Student: The target is a heavy-metal-associated domain protein from Bacillota, with this sequence: MGTITKQYTLEGLCCGNCAAKIKKDVSLLNGVRSADVNTDTALLSLEIDSGWNPDVLSGEITRIAAAHDEDIIVKEALA

The starting antibody Fv is: VH: EVQLVESGGGLVQPGKSLKLSCEASGFTFSDFDMHWVRQAPGRGLESVAYIRDDGSKKKYADAVKGRFTVSRDNAKNLLFLQMNILKSEDTAMYYCAREDEDIIYWGQGTMVTVSS VL: DIQMTQSPSSLPASLGDRVTINCQASQDIFKNVNWYQQKPGKAPKLLIYYADELEDGVPSRFSGSGSGRDSSFTISSLESEDIGSYYCQQNFIQPLTFGPGTKLEIK

Structure prediction before any mutation:
């Protein structure tokens, strides 16, 4: 019903091509309503359905980022 | 207009080396990841090598690892493929290709024939 | 490396037929599959990207679908100019890999 915003830092993100591909794939994840990647700050911002398991989501984001650039380290951003 | 022109193909004996070049024009070469893709006569497409736009990352098909090296000279708009220890199964048309999220632009190819 | 399989390997069809080619990846690639057409003696041409997006200038009789490991490519009404080979390609993990191809022939 409700939505929440979650943010992740994509440490090591250095190209716009990788950012575009990560954004596309993360947008397909269940529970994700929208995704945006700011290449200047390396910040992935998500609008997600409340009640989604954050551990499952973080694991999927890590797998997607690593597929496009194995050197990216995904970290949850602090509120 | 995007143009990619491969050169350096030819007939070569097994175990020898050959270096392919691809000259890029019509775009900012240093902004794009690049690929080498080959096709043996009458066969399907096979990715050979990948190189990131700044050259910082390279990937190879298993069949060519340890024998082939991809490189680029962004100042001269050139992509290279150094092919060492050539085998008959390396006989193919070799294409230079530009990735713009997807591989869209291909050169005309240069033919490499490895035969004794 | 991600392996791609493709069926059928050869597809004889009549003009006006609806034809479908299937592709499977060895792991989940989301929608990161492209479809290429190659005519004899020519470089490949991108038709469909990201599973179901039509490349600019490509006729609307071409379409794609799928996600995960399975995808398909369809020509809604075969035309004589569609003769050639068709390849799926995963666009998820380097090195990018192609399916073995489907040779489409008019019977």
């Amino acid at each position: 019903m409700g939505t929440i915003t979650k943010q992740y830092t994509l440490e090591g993100l250095c190209c716009g091509n990788c950012a575009a591909k990560i954004k596309k794939d993360v947008s397909l994840l269940n529970g994700v309503r929208s995704a945006d990647v700011n290449t200047d700050t390396a910040l992935l911002s998500l609008e997600i359905d409340s009640g989604w398991n954050p551990d499952v989501l973080s694991g999927e984001i890590t797998r997607i980022a690593a597929a496009h650039d194995e050197d990216i380290i995904v970290k949850e951003a602090l509120a | 207009e995007v143009q990619l022109v491969e050169s350096g193909g030819g007939l070569v004996q097994p175990g020898k080396s050959l270096k392919l070049s691809c000259e890029a024009s019509g775009f900012t070469f240093s902004d794009f990841d690049m690929h080498w893709v080959r096709q043996a006569p009458g066969r399907g497409l096979e990715s050979v090598a990948y190189i990131r736009d700044d050259g910082s990352k390279k990937k190879y098909a298993d069949a060519v690892k340890g024998r082939f090296t991809v490189s680029r000279d962004n100042a001269k708009n050139l992509l290279f493929l150094q092919m060492n220890i050539l085998k008959s199964e390396d006989t193919a048309m070799y294409y230079c290709a530009r990735e713009d999220e997807d591989i869209i632009y291909w050169g005309q190819g240069t033919m490499v024939t490895v035969s004794s | 490396d991600i392996q791609m399989t493709q069926s059928p390997s050869s597809l004889p069809a009549s003009l006006g037929d609806r034809v479908t080619i299937n592709c499977q990846a060895s792991q989940d690639i989301f929608k990161n599959v492209n479809w290429y057409q190659q005519k004899p003696g020519k470089a490949p041409k991108l038709l469909i990207y990201y599973a179901d997006e039509l490349e600019d200038g490509v006729p609307s009789r071409f379409s794609g679908s799928g996600s995960g490991r399975d995808s398909s490519f369809t020509i809604s009404s075969l035309e004589s100019e569609d003769i050639g080979s068709y390849y799926c390609q995963q666009n998820f993990i380097q090195p990018l890999t192609f399916g073995p191809g489907t040779k489409l022939e008019i019977k």

Tutor: All the structures and binding effects we discuss come from prediction, and none has been measured.

Student: Numbering each chain sequentially, what does heavy Glu101Ala do?

Tutor: In CDR-H3, Glu101 forms a salt bridge with target Lys24, rests against Ala20, and hydrogen-bonds through its backbone to Asn17 and Lys21. The predicted effect is strongly negative, and the design has no reliable placement on the target. Alanine gives up both charge and reach, and either may matter beside this lysine-bearing helix.

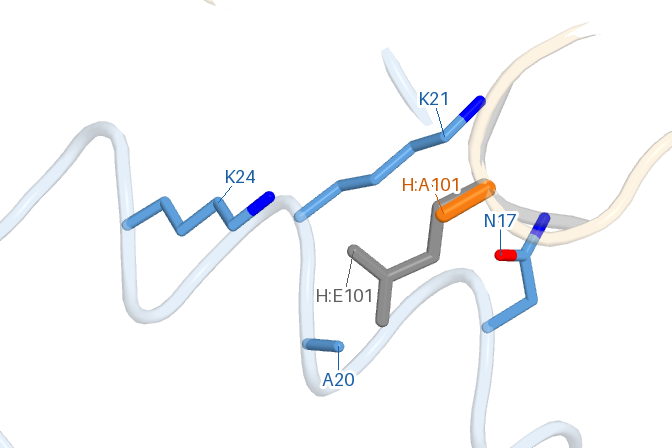
Heavy Glu101Ala near target Asn17, Ala20, Lys21 and Lys24, with the old side chain gray, the new one orange and target residues blue. In every panel, a dashed line is a polar contact in that particular model; the discussion ignores those that don't recur across predictions.

Student: What about light Asn32Tyr?

Tutor: This CDR-L1 asparagine hydrogen-bonds to target Asp25. The substitution is computed to be very unfavorable, leaving the binding mode uncertain. Tyrosine can also donate a hydrogen bond, but its long side chain probably overshoots the available space.

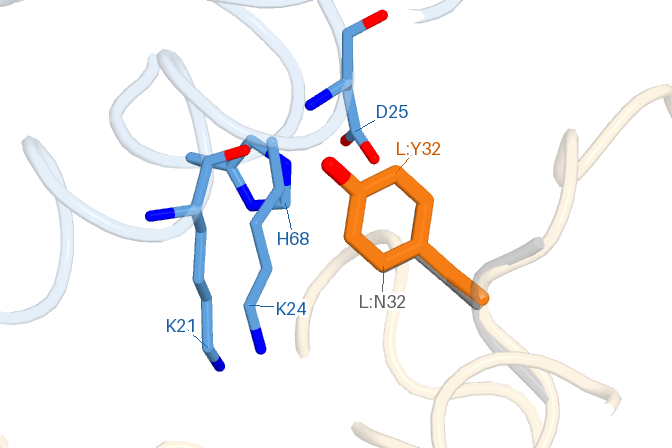
Light Asn32Tyr with target Lys21, Lys24, Asp25 and His68.

Student: And light Tyr50Asn?

Tutor: Tyr50, in CDR-L2, lies against target Lys24 and Leu28 and hydrogen-bonds to Asp25 and the Lys24 backbone. Here the predicted effect is sharply negative, with no dependable complex. Asparagine is polar too, but likely too short to supply both the packing and the hydrogen bonds.

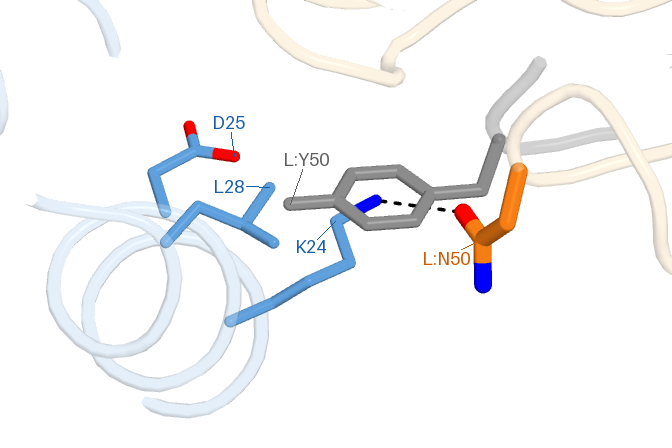
Light Tyr50Asn beside target Lys24, Asp25 and Leu28.

Student: Suppose light Phe30Tyr is paired with light Tyr50Ile.

Tutor: Besides the Tyr50 contacts, this involves Phe30 of CDR-L1, which sits against target Leu28, Leu29, Arg63 and Ile64. The pair is computed to be highly unfavorable, and no clear arrangement emerges. Adding a hydroxyl to a largely nonpolar patch could hurt, as could removing the one that bonds to Asp25.

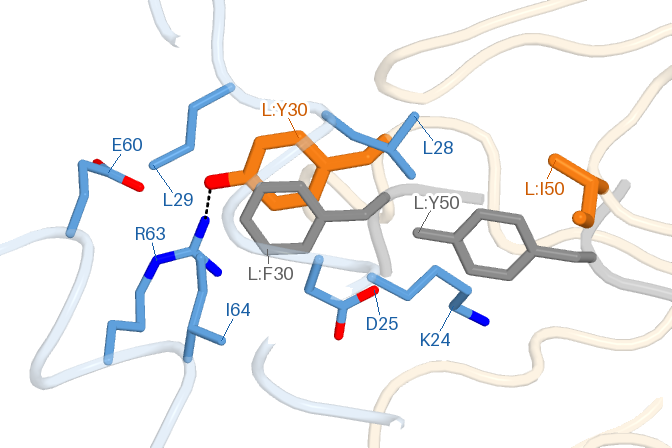
Light Phe30Tyr and Tyr50Ile amid target Lys24, Asp25, Leu28, Leu29, Arg63 and Ile64.

Student: How does heavy Lys57Tyr fare?

Tutor: From CDR-H2, Lys57 makes salt bridges with target Asp69 and Asp71. Its replacement has a large negative predicted effect, and the antibody cannot be positioned with confidence. Losing a positive charge beside this acidic stretch is a plausible cause, though the bulky ring may also interfere.

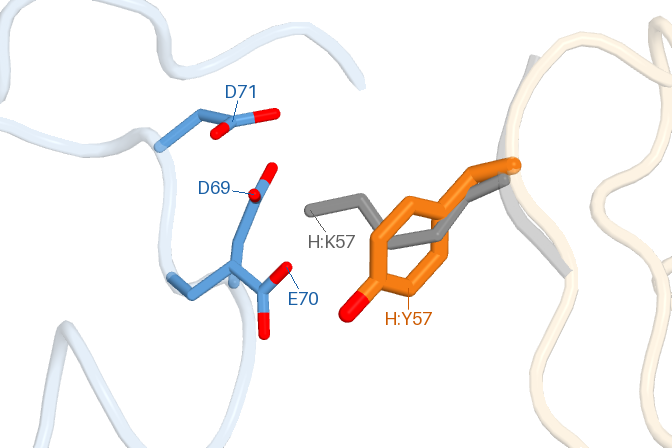
Heavy Lys57Tyr near target Asp69, Glu70 and Asp71.

Student: What happens with light Phe30Ser plus light Phe92Trp?

Tutor: Phe30 covers the patch around target Ile64, while Phe92 in CDR-L3 contacts Ala67 and His68. Together the substitutions are computed to be very unfavorable, with no trustworthy structure. Serine may leave nonpolar surface uncovered, or tryptophan may crowd the helix; this design cannot separate the two.

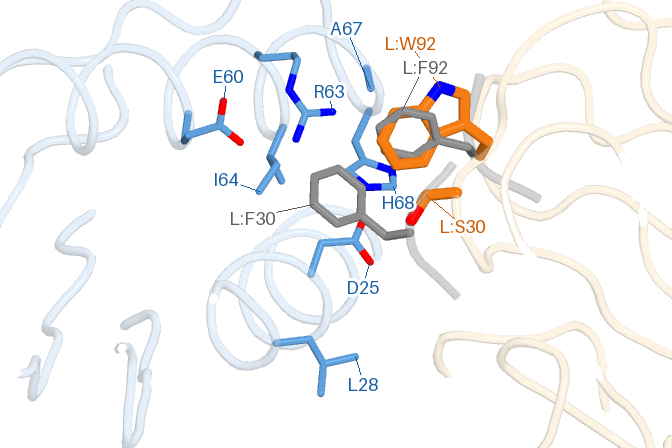
Light Phe30Ser and Phe92Trp with target Leu28, Arg63, Ile64, Ala67 and His68.

Student: And light Phe92Gly alone?

Tutor: That removes the side chain touching target Ala67 and His68. The predicted effect is roughly neutral, so the parent stays. However, the antibody docks differently, with a backbone-to-backbone hydrogen bond between Gly92 and target Ala35. The tie therefore says little about whether the original site tolerates glycine.

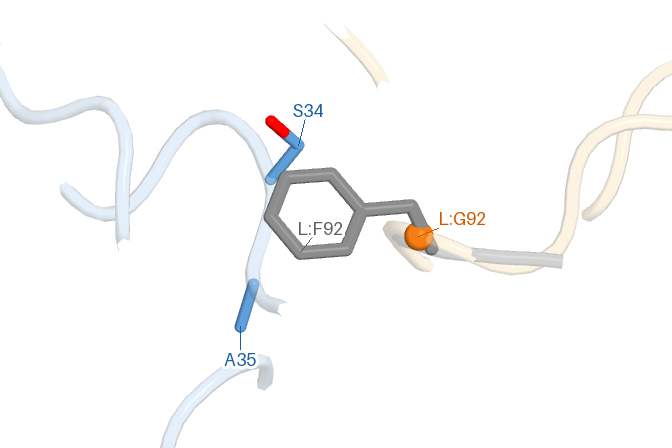
Light Phe92Gly with target Ser34 and Ala35.

Student: What about light Asp28Gly with light Ile93Arg?

Tutor: Asp28 in CDR-L1 forms a salt bridge with target Arg63, and Ile93 in CDR-L3 touches Ala67. The combination is computed to be unfavorable. Again the docking changes: Gly28 has no consistent partner, while Arg93 meets target Ser34 and pairs with Glu47. The new salt bridge apparently fails to repay what is lost.

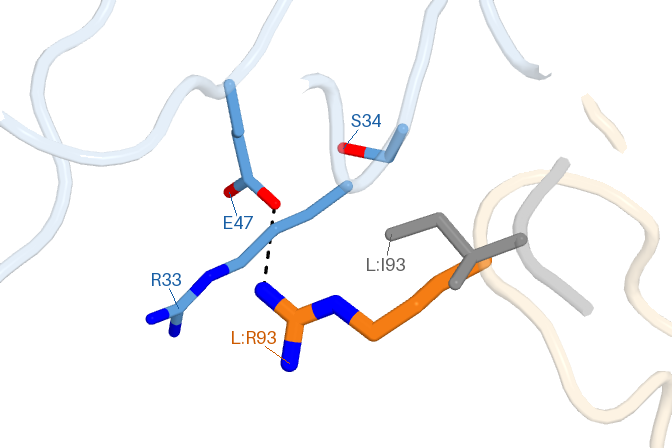
Light Ile93Arg near target Arg33, Ser34 and Glu47.

Student: What does light Phe92Val give?

Tutor: The parent still has its phenylalanine against target Ala67 and His68. The predicted effect is positive, and this design becomes the parent. Valine keeps both contacts, and neighboring light Asn91 gains a backbone hydrogen bond to target Lys21. A compact nonpolar side chain may let the loop settle closer.

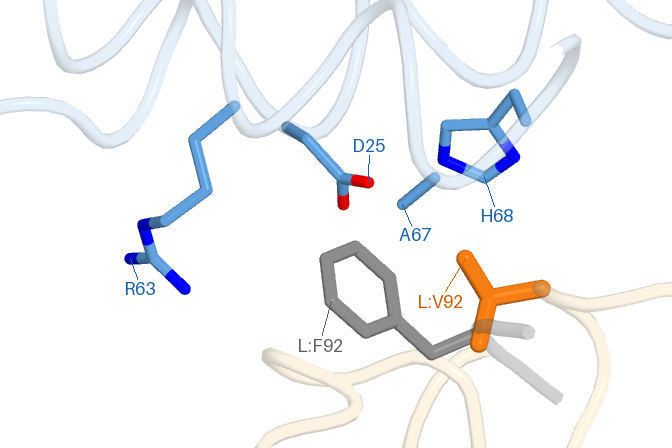
Light Phe92Val with target Asp25, Arg63, Ala67 and His68.

Student: From there, how about light Phe30Val and light Asn91Thr?

Tutor: Phe30 now touches target Asp25, Arg63 and Ile64, and Asn91 bonds to Lys21 through both backbone and side chain. This pairing is computed to be strongly unfavorable, and its placement is unreliable. Shrinking one contact while altering the other may remove too much support in this parent, but neither can be singled out.

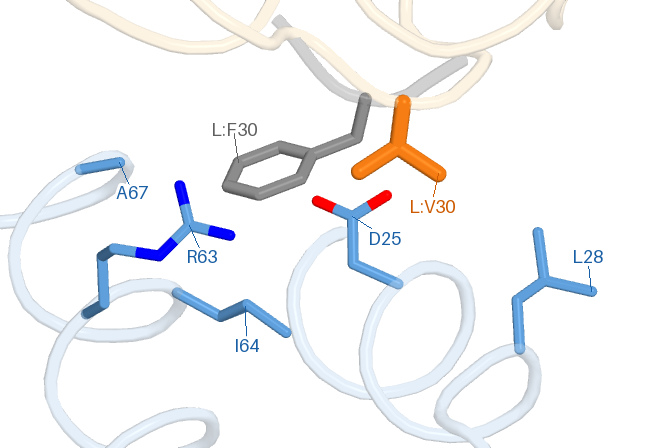
Light Phe30Val among target Asp25, Leu28, Arg63, Ile64 and Ala67.

Student: And light Lys31Leu together with light Val92Phe?

Tutor: Lys31 in CDR-L1 leans on target Leu28, and Val92 on Ala67 and His68. The predicted effect is heavily negative, with no convincing complex. Restoring phenylalanine undoes the earlier gain, yet the starting design docks with that ring, so leucine probably contributes as well.

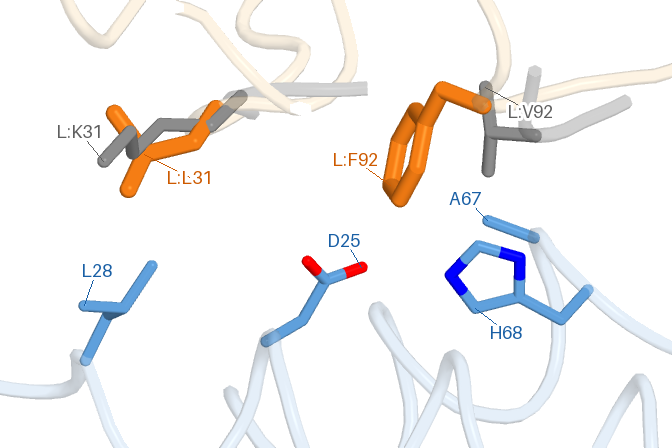
Light Lys31Leu and Val92Phe with target Asp25, Leu28, Ala67 and His68.

Student: What if the only substitution is light Lys31Tyr?

Tutor: That replaces the lysine lying against target Leu28. The computed effect is about neutral, and the parent is retained. Tyrosine touches the same leucine, suggesting that this contact needs no positive charge.

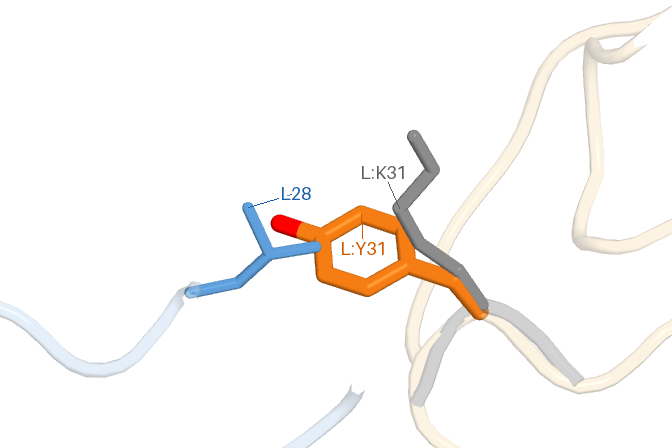
Light Lys31Tyr beside target Leu28.

Student: Back on the heavy chain, what does Asp33Gln do?

Tutor: In the parent, this CDR-H1 aspartate hydrogen-bonds to target Asn17. The substitution is computed to be very unfavorable. Glutamine only grazes Asn17, and heavy Glu99 also loses its packing there. The longer, neutral side chain seems to disturb how the heavy chain cradles that asparagine.

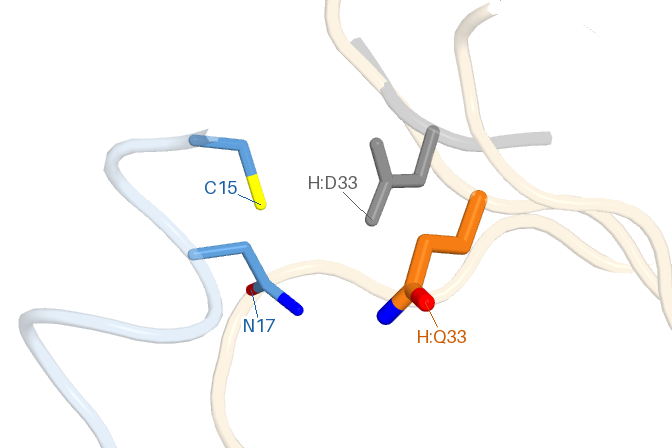
Heavy Asp33Gln near target Cys15 and Asn17.

Student: What comes of light Asn32His with light Asn91Thr?

Tutor: These asparagines hydrogen-bond to target Asp25 and Lys21, respectively. The predicted effect is positive, and both substitutions pass into the new parent. His32 keeps the Asp25 bond and nestles against Lys21, Asp25 and His68, while Thr91 retains just the backbone bond to Lys21.

Elsewhere, heavy Asp102 gains a salt bridge to target Lys24, and light Val92 and Ile93 make new contacts with His68. Heavy Asp33 loses its Asn17 bond, and light Tyr50 its bonds to the target backbone. Histidine may fill a space too tight for tyrosine, although the credit belongs to the pair.

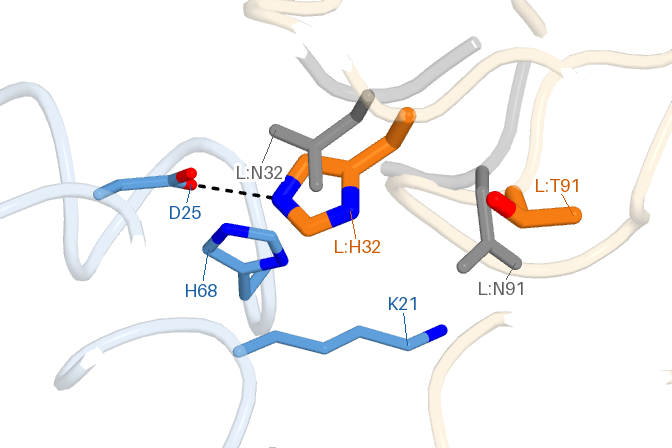
Light Asn32His and Asn91Thr with target Lys21, Asp25 and His68.

Student: How do light Phe30Leu and light Glu55Met perform together?

Tutor: Phe30 currently contacts target Asp25, Arg63, Ile64 and Ala67, whereas Glu55 in CDR-L2 has no lasting target contact. The design is computed to be favorable and takes over as parent. Leu30 keeps all those partners except Arg63, and Met55 stays off the interface.

Light Tyr50 gains a hydrogen bond to target Asp25 and packing on Leu28. Meanwhile heavy Arg52 and Lys57 lose their salt bridges to Asp69, and Arg52 leaves Cys14. Leucine may seat the light chain better, but an indirect contribution from methionine cannot be excluded.

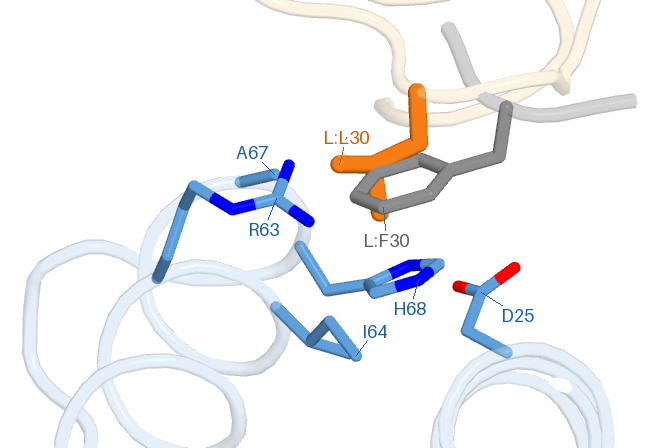
Light Phe30Leu with target Asp25, Arg63, Ile64, Ala67 and His68.

Student: What about heavy Glu101Asp plus light Val92Leu?

Tutor: Glu101 now rests on target Ala20 and bonds through its backbone to Asn17; Val92 still meets Ala67 and His68. The predicted effect is strongly negative. Asp101 trades those contacts for a salt bridge to Lys24, while Leu92 keeps valine's partners. Charge alone may be insufficient at 101, though leucine's extra bulk could also be responsible.

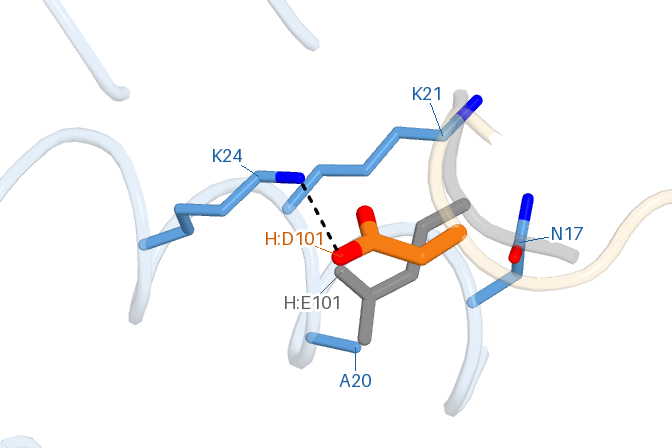
Heavy Glu101Asp near target Asn17, Ala20, Lys21 and Lys24.

Student: And light Leu30Val?

Tutor: Leu30 lies against target Asp25, Ile64 and Ala67. The predicted effect is close to neutral, and leucine stays. Valine reaches only Asp25, and heavy Asp102 loses its salt bridge to Lys24, so the contacts do not explain the tie. Since Val30 and Thr91 coexist here, their earlier poor showing probably depends on the surrounding residues.

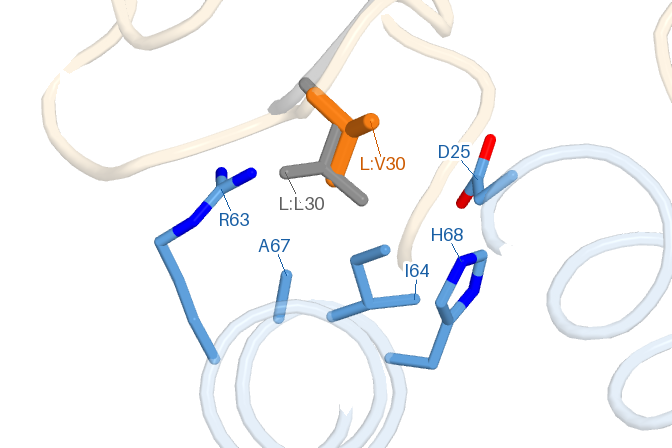
Light Leu30Val with target Asp25, Arg63, Ile64, Ala67 and His68.

Student: What does heavy Ile104Thr do?

Tutor: Ile104 belongs to CDR-H3 but makes no persistent target contact. The substitution is computed to be highly unfavorable. Threonine makes none either, yet heavy Glu99 loses its Asn17 packing and Lys21 salt bridge, and Glu101 its backbone bond to Asn17. Heavy Asp33 regains its Asn17 bond without making up the difference. Isoleucine likely supports the loop's shape.

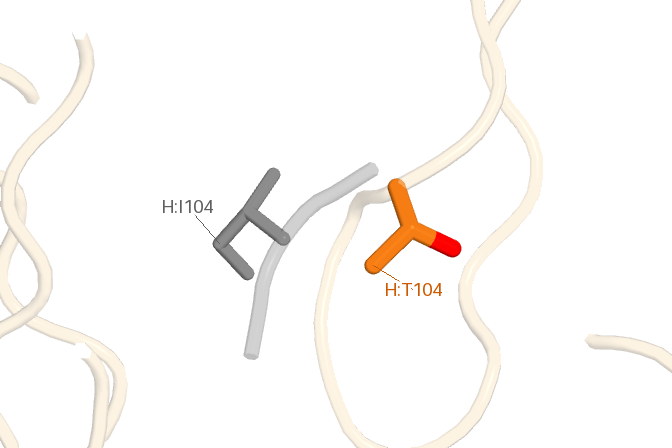
Close-up of heavy Ile104Thr, with no target residue near enough to draw.

Student: Which design is best overall?

Tutor: The one carrying light Phe30Leu, Asn32His, Glu55Met, Asn91Thr and Phe92Val, with the heavy chain unchanged. It is predicted to bind far better than the start, through a confidently modelled interface. Its sequence is: VH: EVQLVESGGGLVQPGKSLKLSCEASGFTFSDFDMHWVRQAPGRGLESVAYIRDDGSKKKYADAVKGRFTVSRDNAKNLLFLQMNILKSEDTAMYYCAREDEDIIYWGQGTMVTVSS VL: DIQMTQSPSSLPASLGDRVTINCQASQDILKHVNWYQQKPGKAPKLLIYYADELMDGVPSRFSGSGSGRDSSFTISSLESEDIGSYYCQQTVIQPLTFGPGTKLEIK

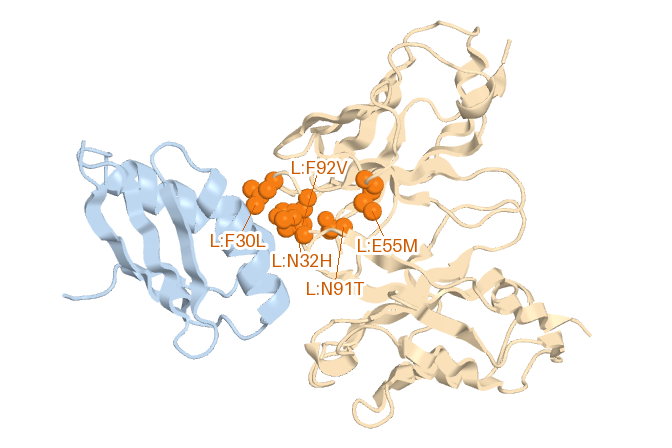
The final complex, with the target pale blue, the antibody pale orange and side chains that differ from the start as orange spheres.

Student: So what does this target want from a binder?

Tutor: The predictions favor a grip on two helices. On the first, acidic CDR-H3 residues suit the lysines: heavy Glu99 pairs with target Lys21 and holds Asn17, Asp102 pairs with Lys24, and Glu101 contacts Asn17 and Ala20. Light Tyr50 and His32 offer rings that both pack and hydrogen-bond to target Asp25, while the light Thr91 backbone engages Lys21.

On the second helix, they favor modest nonpolar side chains: light Leu30 against target Ile64 and Ala67, and Val92 and Ile93 against Ala67 and His68. Light Asp28 adds a salt bridge to target Arg63.

They disfavor shortening heavy Glu101, replacing light Tyr50, and putting tyrosine at light 32. Designs enlarging light Val92 also fare poorly, though always alongside another substitution. Finally, the predictions favor leaving heavy Asp33, Lys57 and Ile104 alone: none is a steady contact in the final interface, yet replacing each carries a large computed penalty in the parent where it is tried.